The target was a plasmid stabilization system protein of the RelE/ParE family from Collinsella. Its site was a mostly helical surface where hydrophobic side chains, some from a neighboring strand, lay among charged and polar ones.

Target sequence: MAYRLSISREAQREYRDIVSYLVDVLRGPQAARHFMSEFERQVSIVRDQPEAFELCHLPELAARGYRSVAVMRYTVLYKVIADRVVIAHIFHQSQDYACLV

Starting nanobody (VHH): QLQLVESGGGLVQAGGSLRLSCTASGSVSGWGWFRQGPGKEREFVAYIVKLFDVTYYADSVKGRFTISRDNAKNTLYLQMNSLKSEDTAVYYCAASRGFDYLNLVWGKGTRVTVSS

Residues are numbered sequentially along each chain, without an antibody scheme. All structures and binding effects described here were computed, and none was measured. Each design added substitutions to the best nanobody so far, called the working design.

The first design combined F99H and Y101F. Both original residues made backbone hydrogen bonds to the target's Ser37. Phe99 also lay against target Glu40 and Arg41, while Tyr101 touched Arg33 and Met36 and hydrogen-bonded to Glu40. Introducing the pair was predicted to raise binding, and this became the working design. His99 kept the old contacts, and Phe101 stayed on Met36 and Glu40 without the bond to the latter. That bond was apparently dispensable, though neither substitution could be credited alone.

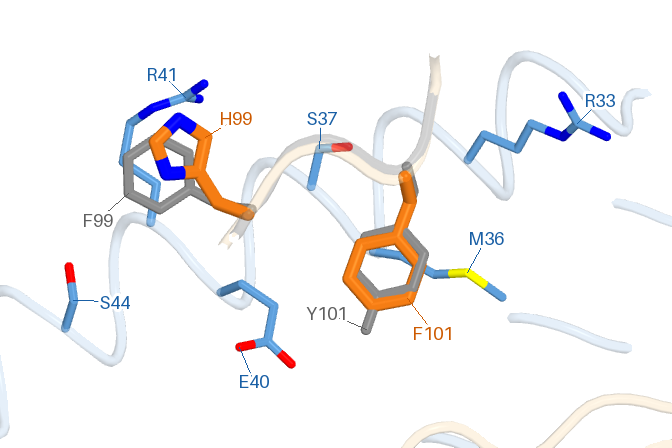
F99H and Y101F near target Met36, Ser37, Glu40 and Arg41, with old side chains gray, new ones orange and target residues blue. In every panel, a dashed line is a polar contact in that particular model; only those that persist from model to model count as bonds in the text.

Y56L replaced a tyrosine resting on the target's Arg16 and Val19. With this substitution, the modelled interaction was essentially undisturbed, and the working design kept its tyrosine. Leucine reached the same residues, suggesting that a ring was not essential for this contact.

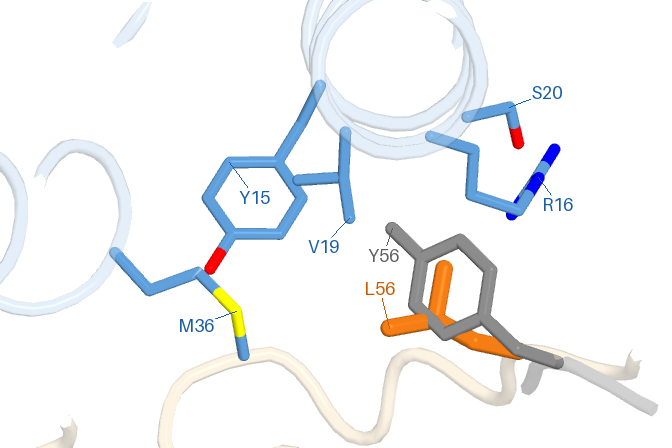
Y56L beside target Tyr15, Arg16 and Val19.

F52K came with Y56D. Phe52 had touched target Ile7, Tyr15 and Phe39, with a backbone hydrogen bond to Gln12, and Tyr56 had covered Arg16 and Val19. Against the working design, predicted binding was far weaker. No reliable pose emerged, perhaps because both substitutions brought charge to largely nonpolar contacts.

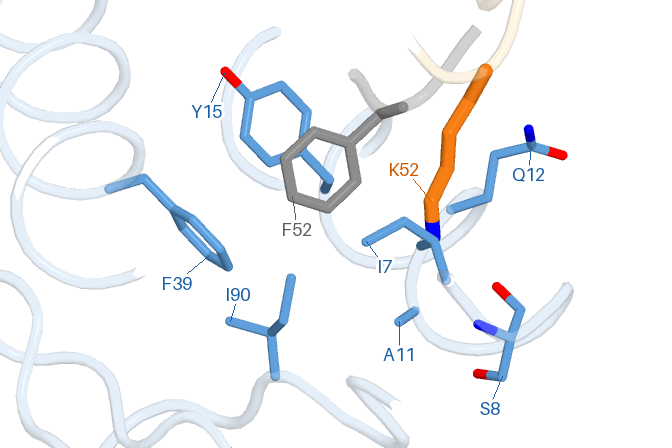
F52K laid onto the earlier pose, near target Ile7, Tyr15 and Phe39.

L51V and D100Y changed a leucine contacting target Leu5, Ile7, Glu40 and Val43, and an aspartate that grazed Ser37. Computed binding after these substitutions was far weaker. The nanobody could not be placed with confidence. Valine may have been too short, or tyrosine too bulky.

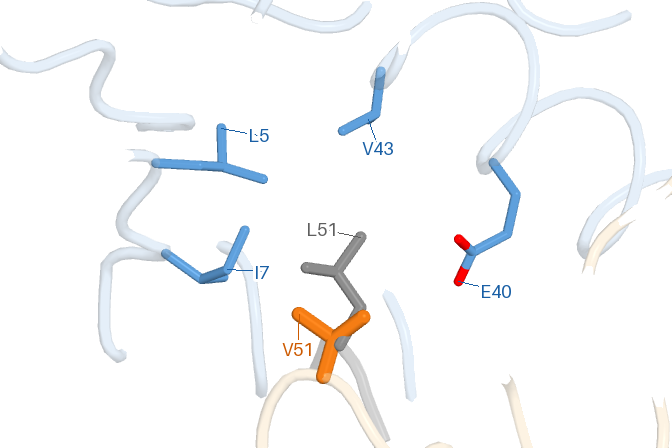
L51V laid onto the earlier pose, near target Leu5, Ile7, Glu40 and Val43.

F52Q and V54Q replaced the ring on target Ile7, Tyr15 and Phe39 and a valine against Gln12, Tyr15 and Arg16. In the prediction, the pair seemed highly unfavorable to binding. The binding mode was uncertain, and polar amides were plausibly poor substitutes for hydrophobic packing.

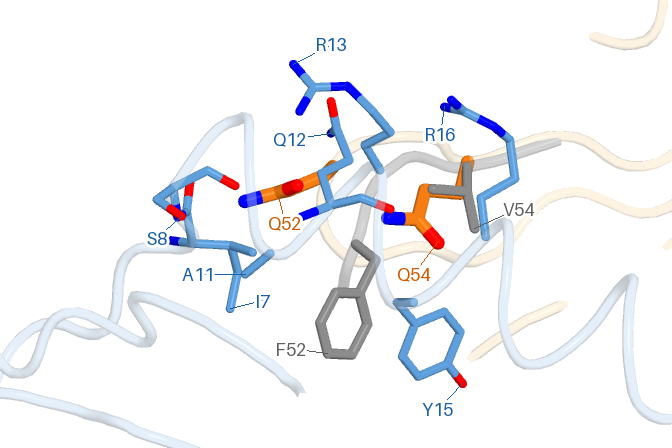
F52Q and V54Q laid onto the earlier pose, near target Ile7, Gln12, Tyr15 and Arg16.

Y56F and L102T altered the tyrosine on target Arg16 and Val19 and a leucine on Arg33 and His34. Introducing them raised predicted binding, and both were carried forward. Phe56 added a contact with the target's Tyr15, while Thr102 kept only Arg33. Losing the hydroxyl may have let the ring settle more closely against the helix.

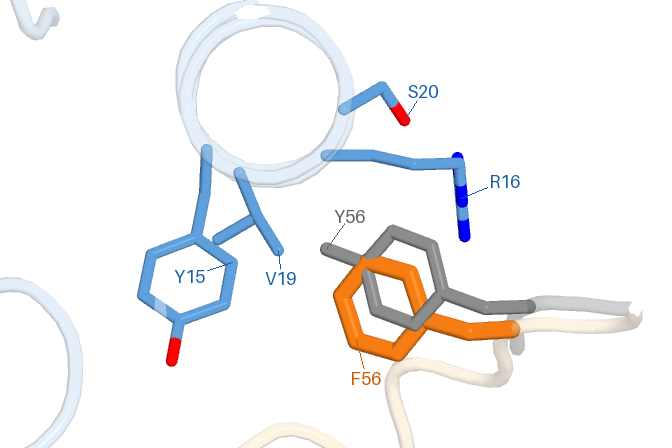
Y56F beside target Tyr15, Arg16 and Val19.

F56Y returned the hydroxyl to the ring lying on target Tyr15, Arg16 and Val19. Due to this substitution, the modelled interaction was severely undermined, leaving no dependable pose. This pointed to Phe56 as the source of the preceding gain. Tyrosine had been accommodated when the binder still had Leu102, however, and the contacts did not explain so large a loss.

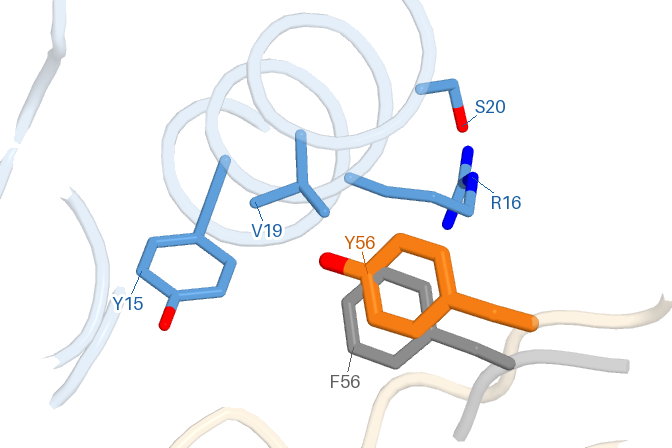
F56Y with target Tyr15, Arg16, Val19 and Ser20.

V49I and L51V came next. Val49 only brushed target Tyr15, Met36 and Glu40, while Leu51 now sat against Leu5 and Glu40. Compared with the working design, expected binding was far weaker, and the complex was poorly defined. Both designs containing Val51 had now fared badly, suggesting that leucine's reach mattered, although L51V was never tested alone.

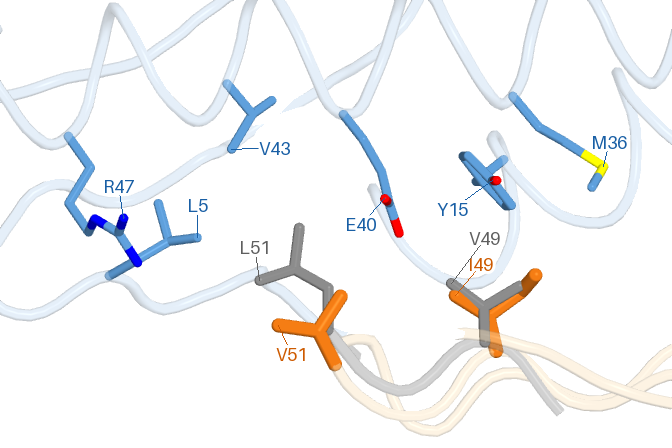
V49I and L51V near target Leu5, Tyr15, Met36 and Glu40.

D100L replaced the aspartate that skimmed the target's Ser37. Predicted binding after this substitution was far weaker, with no trustworthy placement. So slight a contact did not explain the result, but the aspartate may have supported the shape of its loop.

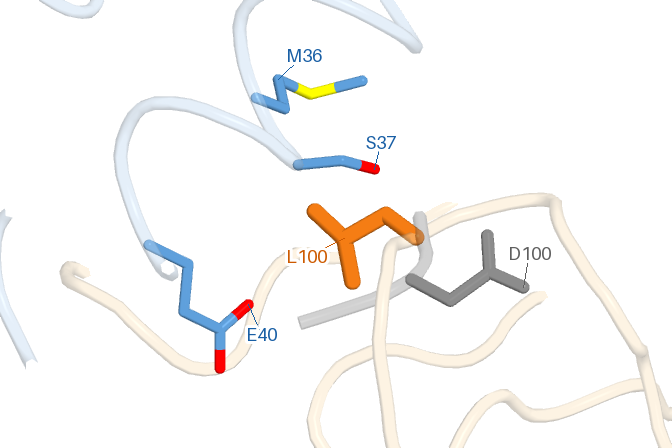
D100L near target Met36, Ser37 and Glu40.

V54E put an acid where valine had met target Gln12, Tyr15 and Arg16. Modelled in the working design, it seemed unfavorable to binding. Glu54 formed a salt bridge with Arg16 but left Gln12 and Tyr15, and the binder's Phe52 lost its backbone bond to Gln12. The charge pair probably did not repay those losses.

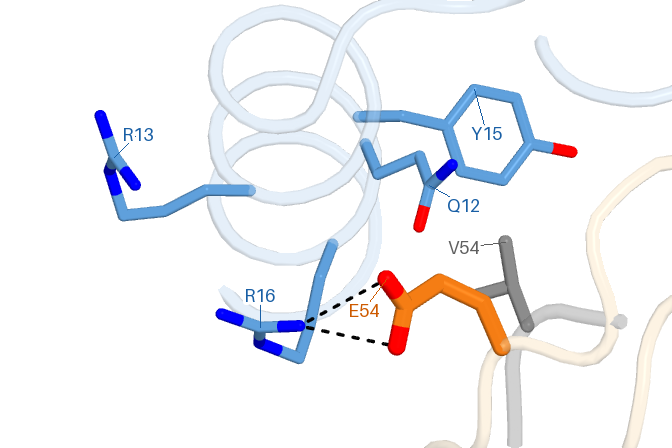
V54E beside target Gln12, Tyr15 and Arg16.

F52S and F101N exchanged two rings, one on target Ile7 and Phe39, the other on Arg33, Met36 and Glu40. Introducing them was predicted to lower binding sharply. No convincing pose remained, likely because small polar side chains could not cover one or both patches.

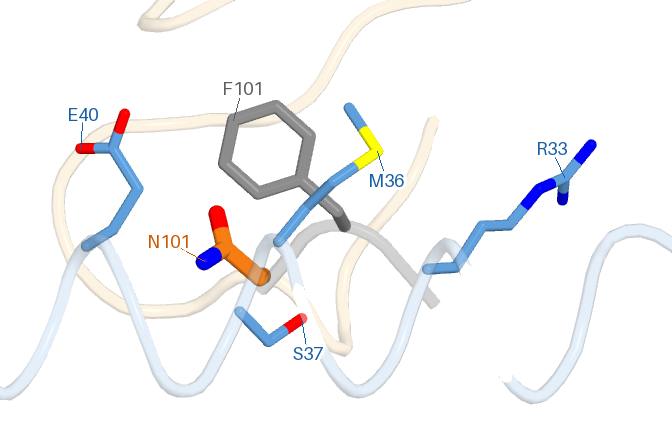
F101N laid onto the earlier pose, near target Arg33, Met36 and Glu40.

H99Y and F101M changed both residues with backbone bonds to the target's Ser37. The histidine also touched Glu40 and Arg41, and the phenylalanine Arg33, Met36 and Glu40. Due to the pair, the computed interaction was greatly undermined. The pose was too uncertain to show whether the larger ring at 99 or the missing ring at 101 was responsible.

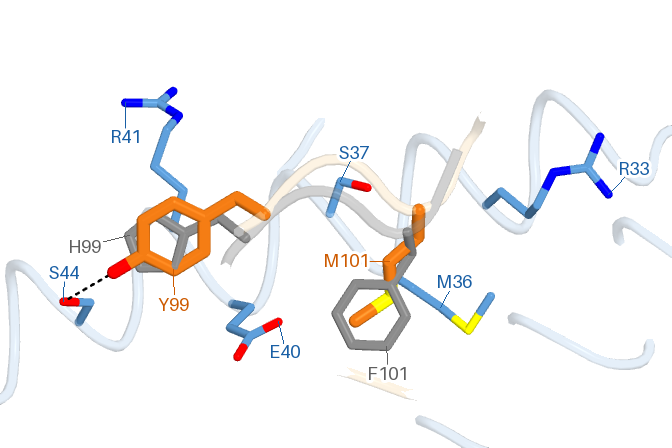
H99Y and F101M near target Met36, Ser37, Glu40 and Arg41.

F101M was then paired with T55D, at a threonine in marginal contact with the target's Arg16. Relative to the working design, predicted binding was weaker. Asp55 stayed peripheral, while Met101 kept target Met36, Glu40 and the Ser37 bond but lost Arg33. A flexible chain may have fitted this helix less well than a flat ring, though the aspartate could also have contributed.

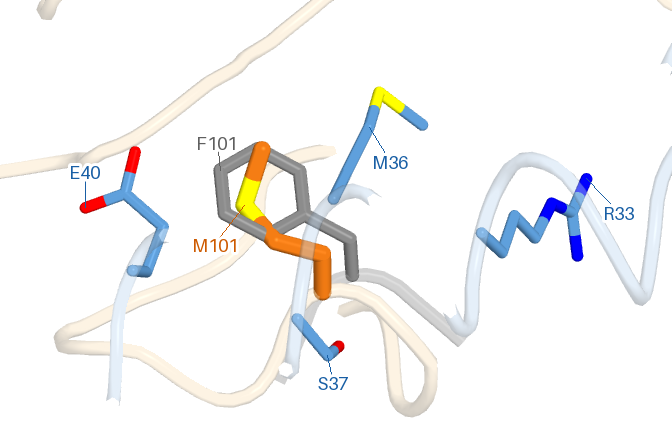
F101M beside target Arg33, Met36, Ser37 and Glu40.

T102W enlarged a residue that touched only the target's Arg33. Modelled binding after the substitution was weaker. Tryptophan spread across target Gln30, Arg33 and His34, while the binder's Leu51 lost contact with target Leu5. Bulk at this edge may have shifted the fit elsewhere.

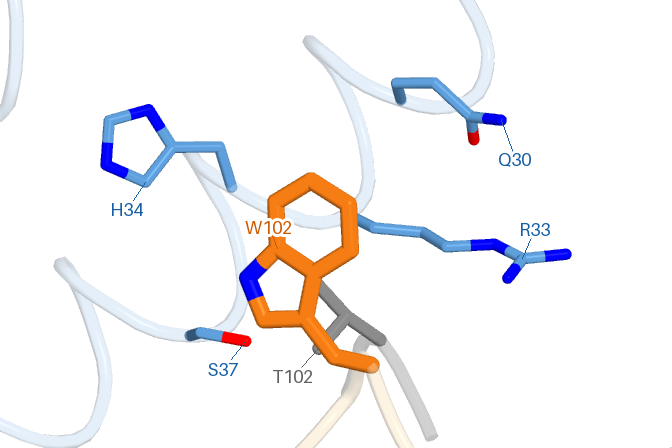
T102W beside target Gln30, Arg33 and His34.

T55Y and F101L replaced the threonine bordering target Arg16 and the ring on Arg33, Met36 and Glu40. Placed in the working design, they seemed strongly unfavorable to predicted binding. Tyr55 hardly engaged the target, Leu101 made the same contacts as methionine had, and the binder's Val54 lost target Arg16. Either removing the ring at 101 or disturbing position 54 could have been costly.

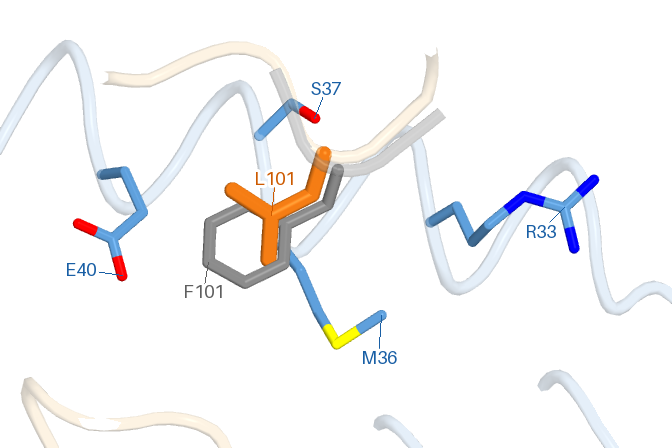
F101L beside target Arg33, Met36, Ser37 and Glu40.

V49Y and V54K changed one valine lightly touching target Tyr15, Met36 and Glu40, and another seated on Gln12, Tyr15 and Arg16. Introducing them greatly lowered computed binding and left the pose unresolved. Tyrosine may have crowded the interface, and lysine may have been repelled by Arg16.

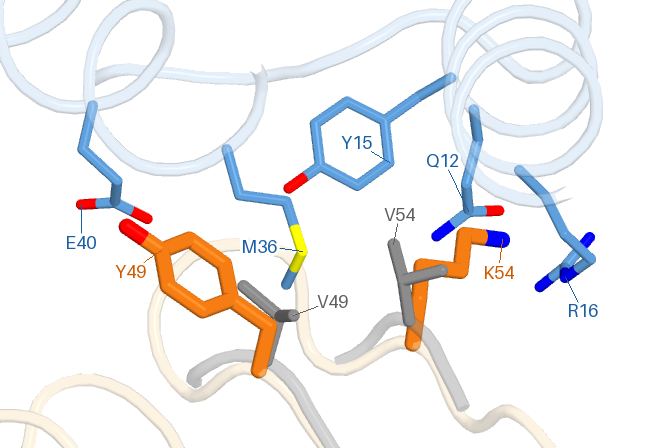
V49Y and V54K laid onto the earlier pose, near target Tyr15, Arg16 and Met36.

L51H and F52S altered adjacent residues, the first on target Leu5 and Glu40, the second on Ile7 and Phe39. Due to these substitutions, the predicted interaction was badly undermined. No credible pose was obtained, consistent with this hydrophobic patch needing nonpolar partners.

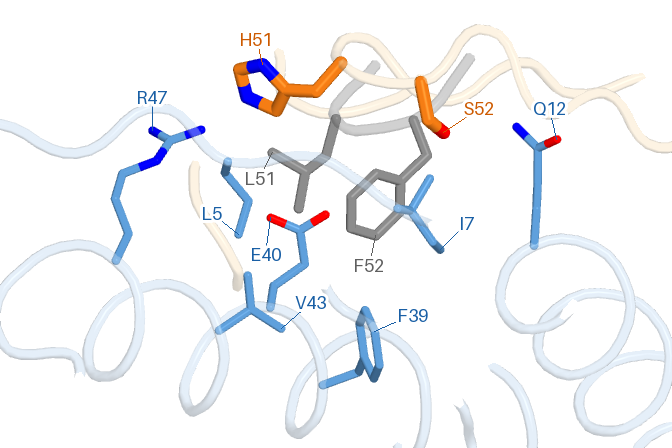
L51H and F52S laid onto the earlier pose, near target Leu5, Ile7 and Phe39.

F52I replaced the phenylalanine that contacted target Ile7 and Phe39 and had a backbone bond to Gln12. Against the working design, predicted binding was far stronger, and the substitution was kept. Ile52 preserved those interactions and added packing against target Gln12 and Tyr15. Unlike the lysine, glutamine and serine tried here, it remained hydrophobic, and its compact, branched shape probably fitted better than the ring.

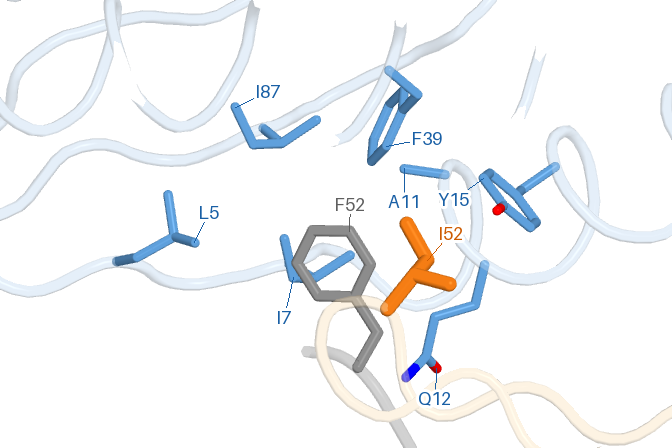
F52I among target Ile7, Gln12, Tyr15 and Phe39.

This design was the best overall. It carried F52I, Y56F, F99H, Y101F and L102T, had a confidently modelled interface, and was predicted to bind far better than the starting nanobody.

Final sequence: QLQLVESGGGLVQAGGSLRLSCTASGSVSGWGWFRQGPGKEREFVAYIVKLIDVTFYADSVKGRFTISRDNAKNTLYLQMNSLKSEDTAVYYCAASRGHDFTNLVWGKGTRVTVSS

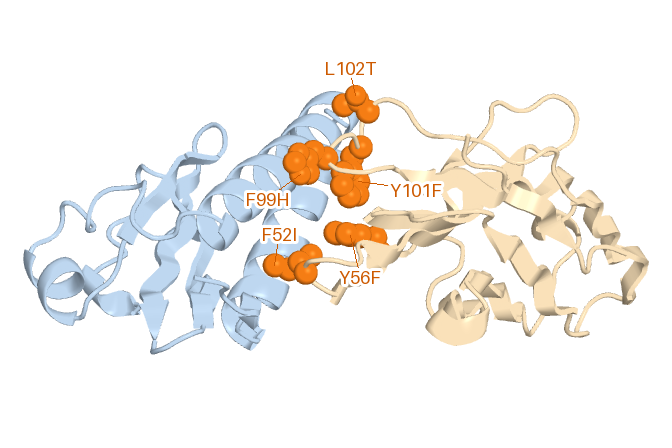
The final complex, with the target pale blue, the binder pale orange and side chains that differ from the start as orange spheres.

Overall, the predictions favored a binder with closely fitting hydrophobic side chains at positions 51 to 56. Leu51 and Ile52 covered the target's Leu5, Ile7, Phe39 and Val43, with isoleucine much preferred to phenylalanine at 52. Val54 and Phe56 lay along the target helix bearing Tyr15, Arg16 and Val19. On the other helix, the binder's His99 and Phe101 made backbone bonds to target Ser37 and packed around Glu40, although their separate contributions were not isolated.

The predictions also favored keeping Asp100 despite its slight contact, and avoiding a hydroxyl on the ring at 56, tryptophan at 102, and charge at 54, even when it formed a salt bridge. Less directly, paired substitutions argued against polar residues at 51 and 52, a shorter side chain at 51, larger ones at 49, and loss of the ring at 101.